Researcher: The target is the head-tail connector protein from Heyndrickxia.

Target sequence: MLLALIKKQLRIDGSEEDDLLTFYIDEAKETLKGKGIPEVKDSNTYNLAIMLLVMKRYENEGVEKGINDSLQTLILDLKAGALVEKNKSGGSE

Starting minibinder: SEIESLKEMIQLVENLLEIFRARLAAEEDPEEAEANRHMIALLQRMLRAAQEMLQELEEEAAQ

The two are predicted to dock like this:
Amino acid sequence: MLLALIKKQLRIDGSEEDDLLTFYIDEAKETLKGKGIPEVKDSNTYNLAIMLLVMKRYENEGVEKGINDSLQTLILDLKAGALVEKNKSGGSE
Amino acid sequence: SEIESLKEMIQLVENLLEIFRARLAAEEDPEEAEANRHMIALLQRMLRAAQEMLQELEEEAAQ
């Protein structure tokens, strides 16, 4: 889903850049892991953070500051979401 | 499911759009306002891409 969605956003129809974009996705995962955020399965907040990091790597004309601000917000939400996700797994409210 | 997950992604992007639209409305620094407008345009592109994928998945499920 991530690769296909990123390609639609970038208007890429072919597969020529699939390896590069996959590398950027993996790089983004390592960046978040370095910030204390492990991969969260089926998390749209996590996936959006990955997409924003890939956009910053691939194309960031005029949006680098906005991406960084959004990432700060998403990272805080992911840290809080990790606590909420743990609670949902242990009990339903 | 991919359809349900994509609907949730769309909602998240719409929530971010509201945040940046509010920032733009309150921003007095021209450089910050420019950054907010560019971010809104980026998020609108993300929203359209997610909506397009959702439509494609829903059409496939209907066939």

All structures and effects discussed here come from computation, not experiment.

What is Glu8→Gln + Phe20→Ile + Leu42→Tyr predicted to do to binding? Binder Glu8 hydrogen-bonds to target Asn44, Phe20 rests on target Ser70, and Leu42 on target Val63 and Ile67.

Modeller: It weakens predicted binding, so the starting design remains our reference. The mutant cannot be placed reliably. Tyrosine may crowd a nonpolar patch, but no substitution can be singled out.

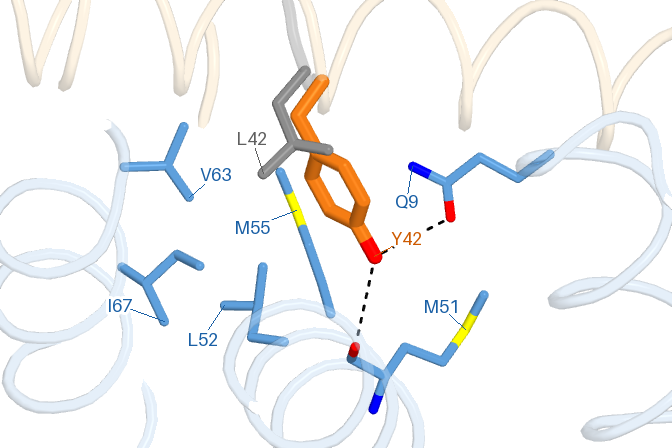
Leu42→Tyr near target Val63 and Ile67, with the old side chain gray, the new one orange and target residues blue. Here and below, any dashes link polar atoms that lie close in one sampled model; the text follows the consensus of the predictions, so the two can differ.

Researcher: With Leu42→Met alone, at that same patch, does the modelled hold change?

Modeller: Yes, it loosens. Methionine shifts to target Leu52 and Met55, and binder Met9 loses target Asn47 and Leu48. Leucine's compact branch probably fits better.

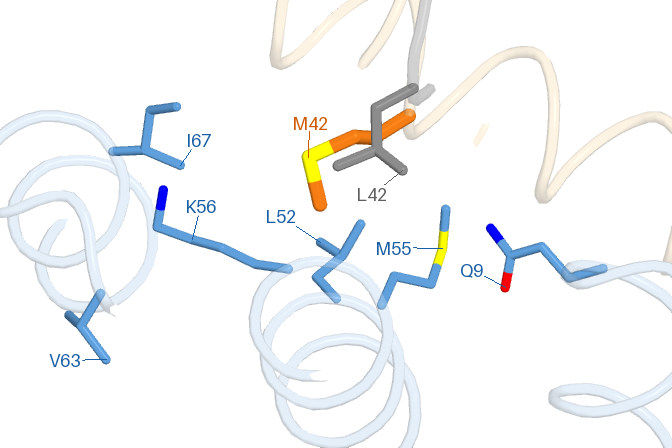
Leu42→Met among target Leu52, Met55, Val63 and Ile67.

Researcher: Is Leu12→Lys + Ala35→Val + Arg45→Glu predicted to strengthen or weaken binding? Leu12 lies against target Asn44 and Thr45, Ala35 grazes target Gly62, and Arg45 hydrogen-bonds to the backbone of target Gln9.

Modeller: Neither, and the reference stays. Lys12 keeps only Asn44, Val35 makes light contact, and Glu45 forms a salt bridge with target Arg11. Gains and losses may cancel.

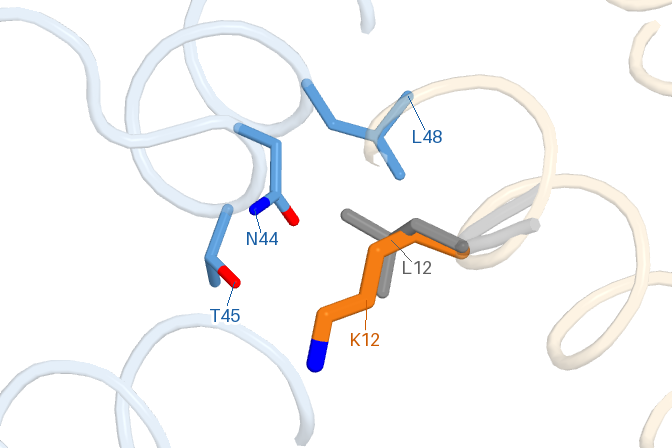
Leu12→Lys beside target Asn44, Thr45 and Leu48.

Researcher: Would Ser5→Leu + Leu6→Ser + Glu32→Gly bind better or worse? Ser5 has a backbone hydrogen bond with target Asn44, Leu6 brushes target Met1 and Leu5, and Glu32 pairs with target Lys65.

Modeller: Far worse in the prediction, with no dependable placement. Glycine cannot make the salt bridge and tends to destabilize helices, while leucine may suit Asn44 poorly.

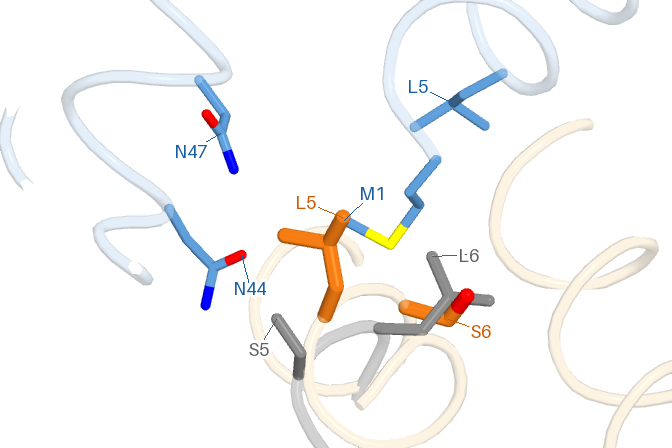
Ser5→Leu + Leu6→Ser laid onto the reference's pose, near target Met1, Leu5 and Asn44.

Researcher: Is His38→Gln + Leu42→Ile + Met46→Leu likely to hurt? His38 hydrogen-bonds to the backbone of target Gly62, Leu42 meets target Val63 and Ile67, and Met46 contacts target Gln9, Met51 and Leu52.

Modeller: Yes, predicted binding falls sharply and the docking is uncertain. Positions 42 and 46 stay hydrophobic, so shape may matter there, though losing histidine could also contribute.

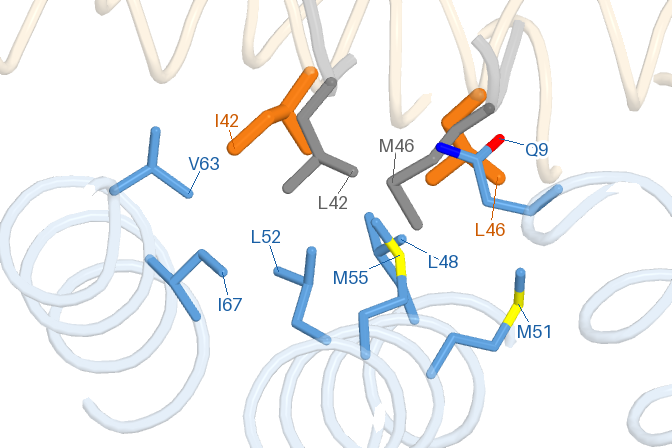
Met46→Leu + Leu42→Ile facing target Met51, Leu52, Val63 and Ile67.

Researcher: What does Leu6→Trp + Glu8→Ala + Met53→Ile do? Leu6 skims target Met1 and Leu5, Glu8 bonds to target Asn44, and Met53 nestles against target Ala4, Leu5 and Lys8.

Modeller: It weakens modelled binding, and no trustworthy arrangement emerges. Added bulk, a missing hydrogen-bond partner or isoleucine's branching could each be responsible.

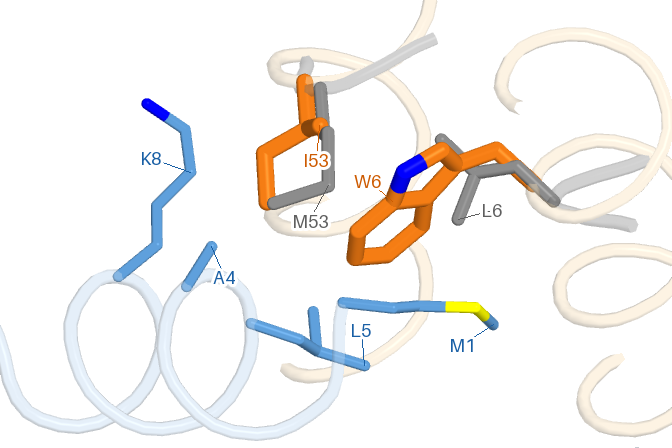
Met53→Ile + Leu6→Trp beside target Met1, Ala4, Leu5 and Lys8.

Researcher: If only Met53→Leu changes, against that same target helix, does the hold differ?

Modeller: Yes, the predicted hold is much weaker, without a reliable pose. Hydrophobicity alone seems insufficient, and this surface probably needs methionine's flexible, unbranched reach.

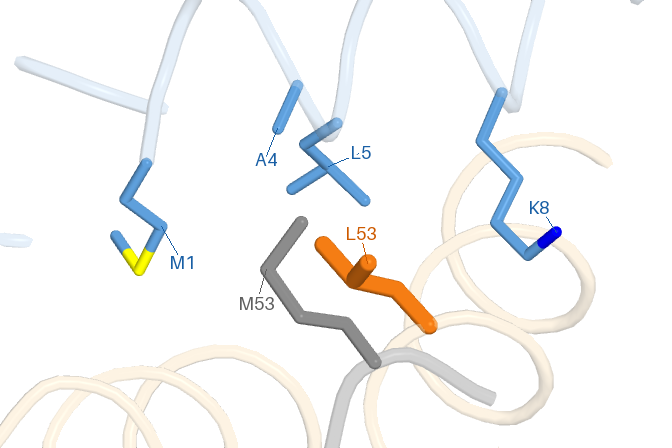
Met53→Leu beside target Ala4, Leu5 and Lys8.

Researcher: Is Phe20→Thr predicted to strengthen or weaken binding? The ring rests on target Ser70.

Modeller: To strengthen it greatly, making this the reference. Thr20 has no persistent target contact, while binder Met9 gains target Met51. Perhaps removing a bulky ring from a small polar residue lets the helices seat better.

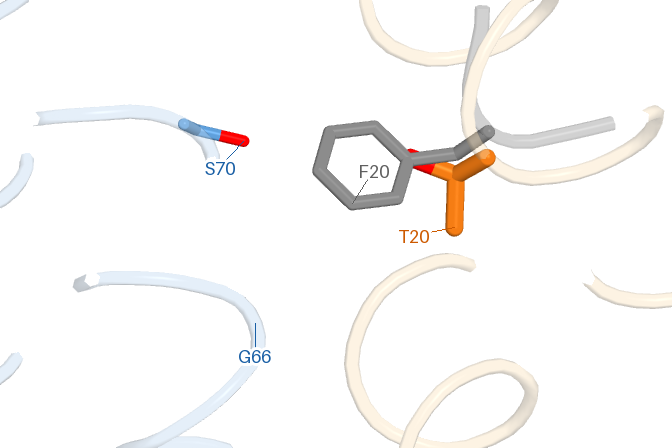
Phe20→Thr near target Gly66 and Ser70.

Researcher: Would Arg45→His bind better or worse? In this reference, Arg45 forms a salt bridge with target Glu59.

Modeller: Worse, as modelled. Histidine only brushes target Gln9 and Arg11, and binder Met9 loses target Met51. Being shorter and mostly neutral, it probably cannot replace the bridge in this setting.

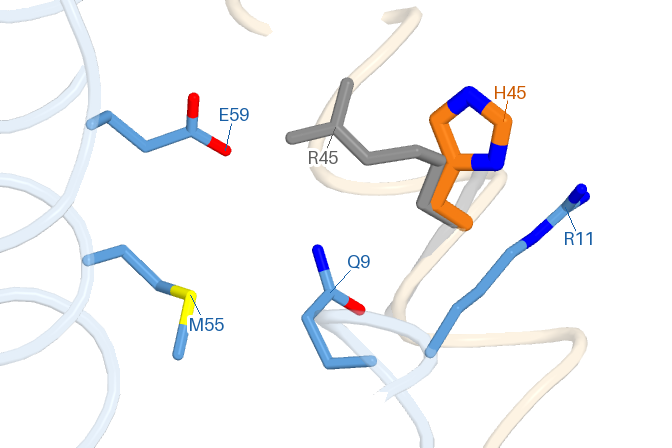
Arg45→His among target Gln9, Arg11 and Glu59.

Researcher: Is Leu42→Ser + Met46→Leu + Met53→Asp likely to hurt? Leu42 now touches target Met55, Val63 and Ile67; Met46 meets target Gln9, Met51 and Leu52; Met53 meets target Ala4, Leu5 and Lys8.

Modeller: Yes, predicted binding drops steeply, with no credible placement. Serine and aspartate presumably strip away hydrophobic packing along the second helix.

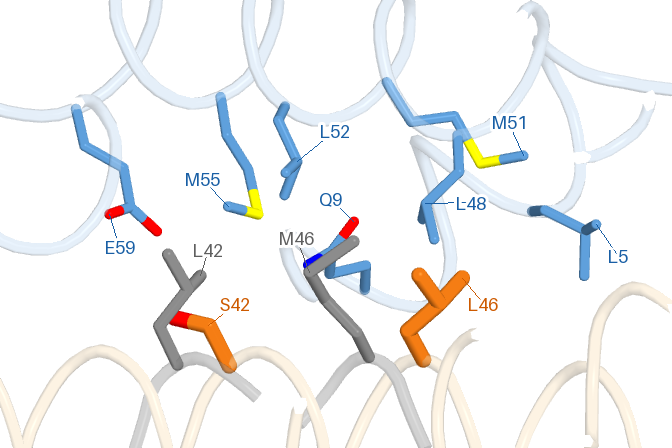
Met46→Leu + Leu42→Ser near target Met51, Leu52 and Met55.

Researcher: What does Glu8→Asp + Leu16→Met + Glu52→Tyr do? Glu8 bonds to target Asn44, Leu16 contacts target Leu48 and Ser70, and Glu52 grazes target Lys8.

Modeller: It greatly weakens predicted binding. Asp8 loses the hydrogen bond, perhaps being too short. Met16 leaves Leu48 for target Ser70, Thr73 and Leu74, and Tyr52 still only grazes Lys8. Their separate effects are unknown.

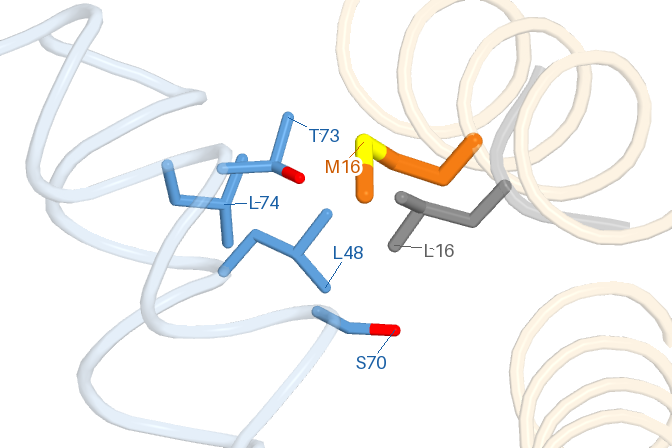
Leu16→Met among target Leu48, Ser70, Thr73 and Leu74.

Researcher: Does His38→Tyr change the hold? Histidine sits on target Gly62 and bonds to its backbone.

Modeller: Yes, the modelled hold loosens greatly. Tyrosine leaves Gly62, bonding to target Glu59 and leaning on target Ile67. Despite those new contacts, the larger ring may fit poorly beside this loop.

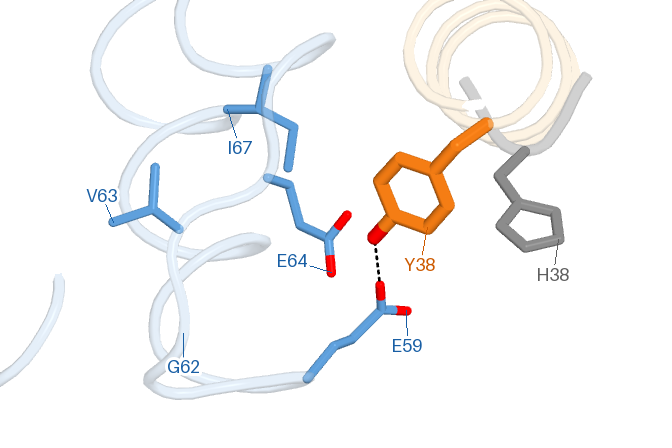
His38→Tyr near target Glu59, Gly62 and Ile67.

Researcher: Is Ile19→Met + Ala35→Asn + Met39→Phe predicted to strengthen or weaken binding? Ile19 has no lasting contact, Ala35 skims target Gly62, and Met39 lies on target Gly66 and Ile67.

Modeller: To strengthen it, so this becomes the reference. Phe39 keeps those contacts and adds target Leu52 and Val63, while Met19 brushes target Thr73 and Asn35 skims Gly62. Binder Arg23 also pairs with target Asp69. The ring plausibly fills a hydrophobic hollow, but its effect isn't isolated.

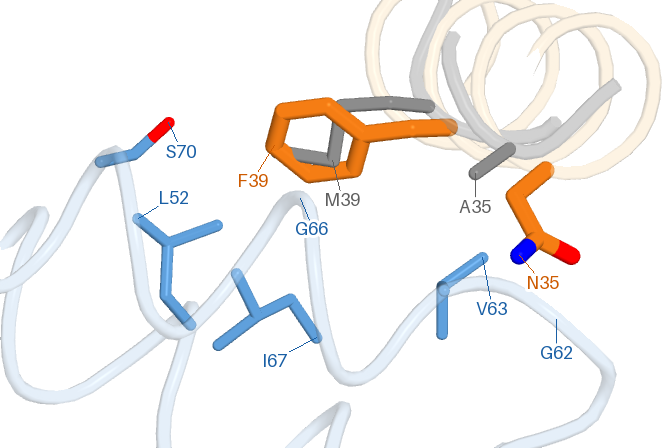
Met39→Phe + Ala35→Asn against target Leu52, Gly62, Val63, Gly66 and Ile67.

Researcher: Would Met9→Gln + Ala49→Val + Glu56→Gln bind better or worse? Met9 contacts target Asn44, Asn47, Leu48 and Met51; Ala49 touches target Lys8 and Gln9; Glu56 pairs with that lysine.

Modeller: Far worse, by prediction. Gln9 of the binder only grazes target Leu5 and Met51, Val49 keeps alanine's contacts, and Gln56 loses the salt bridge. Giving up both nonpolar packing and a charge pair probably explains it.

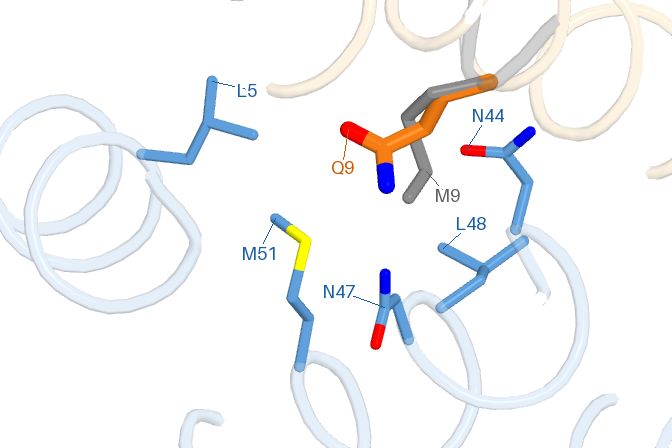
Met9→Gln among target Leu5, Asn44, Asn47, Leu48 and Met51.

Researcher: Is Leu16→Thr likely to hurt? Leucine currently rests on target Ser70.

Modeller: Yes, expected binding declines. Threonine hardly reaches Ser70, and binder His38 loses its bond to the backbone of target Glu61. The shorter side chain probably leaves a gap.

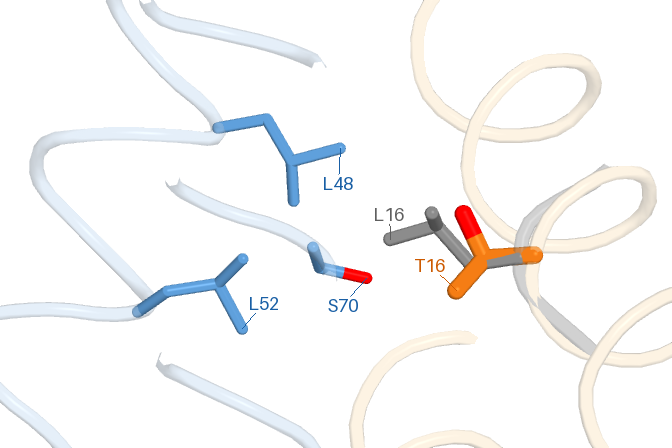
Leu16→Thr near target Leu48, Leu52 and Ser70.

Researcher: What does Ser5→Ala do? Serine now hydrogen-bonds with target Asn44 through both backbone and side chain.

Modeller: It sharply weakens computed binding. Alanine makes only faint contact with Asn44, suggesting that the hydroxyl anchors this end of the first helix.

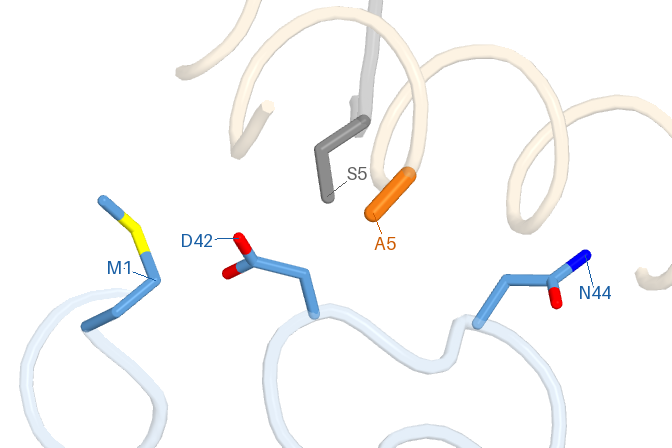
Ser5→Ala near target Met1, Asp42 and Asn44.

Researcher: With Leu6→Ala + His38→Lys + Arg45→His, does the hold differ? Leu6 brushes target Leu5, His38 rests on target Gly62 and bonds to the backbone of target Glu61, and Arg45 pairs with target Glu59.

Modeller: Yes, the predicted hold improves, and this becomes the reference. Ala6 has no stable contact, Lys38 lightly touches target Glu61, Gly62 and Val63, and His45 grazes target Gln9. Lysine may suit the acidic loop, but the contacts don't explain the gain, and Arg45→His alone was unfavorable earlier.

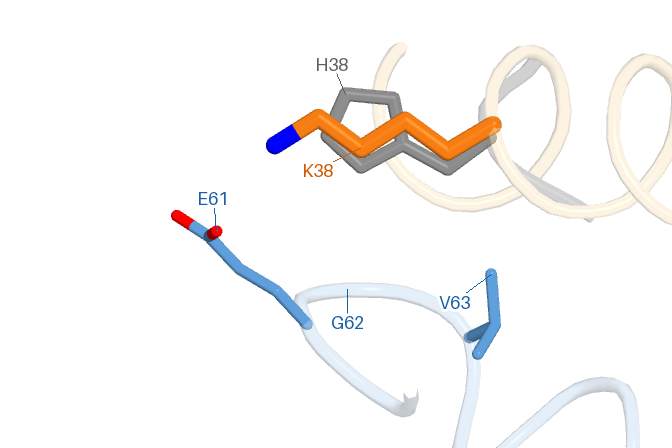
His38→Lys beside target Glu61, Gly62 and Val63.

Researcher: Which design is best overall?

Modeller: That last mutant, predicted to bind far better than the start, with a confidently modelled interface. It carries Leu6→Ala + Ile19→Met + Phe20→Thr + Ala35→Asn + His38→Lys + Met39→Phe + Arg45→His.

Final sequence: SEIESAKEMIQLVENLLEMTRARLAAEEDPEEAENNRKFIALLQHMLRAAQEMLQELEEEAAQ

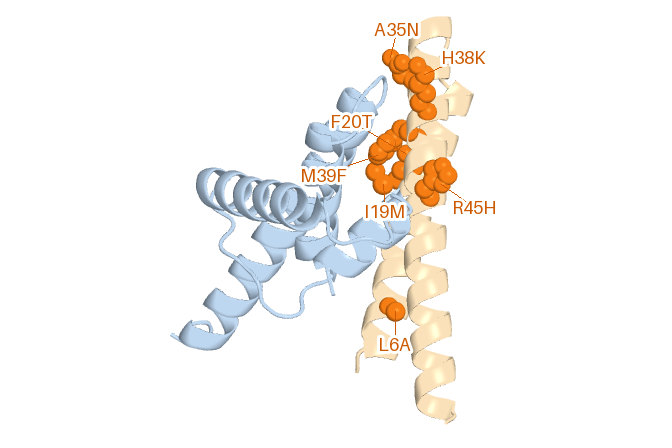
The final complex, with the target pale blue, the binder pale orange and side chains that differ from the start as orange spheres.

Researcher: What does this target want from a binder?

Modeller: The predictions favor closely fitted hydrophobic side chains: binder Met9 and Leu16 around target Leu48, Leu42 on target Met55 and Val63, Met46 on target Leu48 and Met51, and Met53 on target Ala4, Leu5 and Lys8. Phe39 appears to suit the patch around target Leu52 and Ile67. Evidence for positions 9, 39 and 46 comes only from combined substitutions.

They also favor polar partners at the edges, chiefly Ser5 for target Asn44, and probably Glu8 for the same residue and Glu56 for target Lys8. Position 20 does better with small threonine than with phenylalanine. Avoid tyrosine at 38, shortening Leu16, removing the Ser5 hydroxyl, and even conservative-looking swaps at 42 and 53.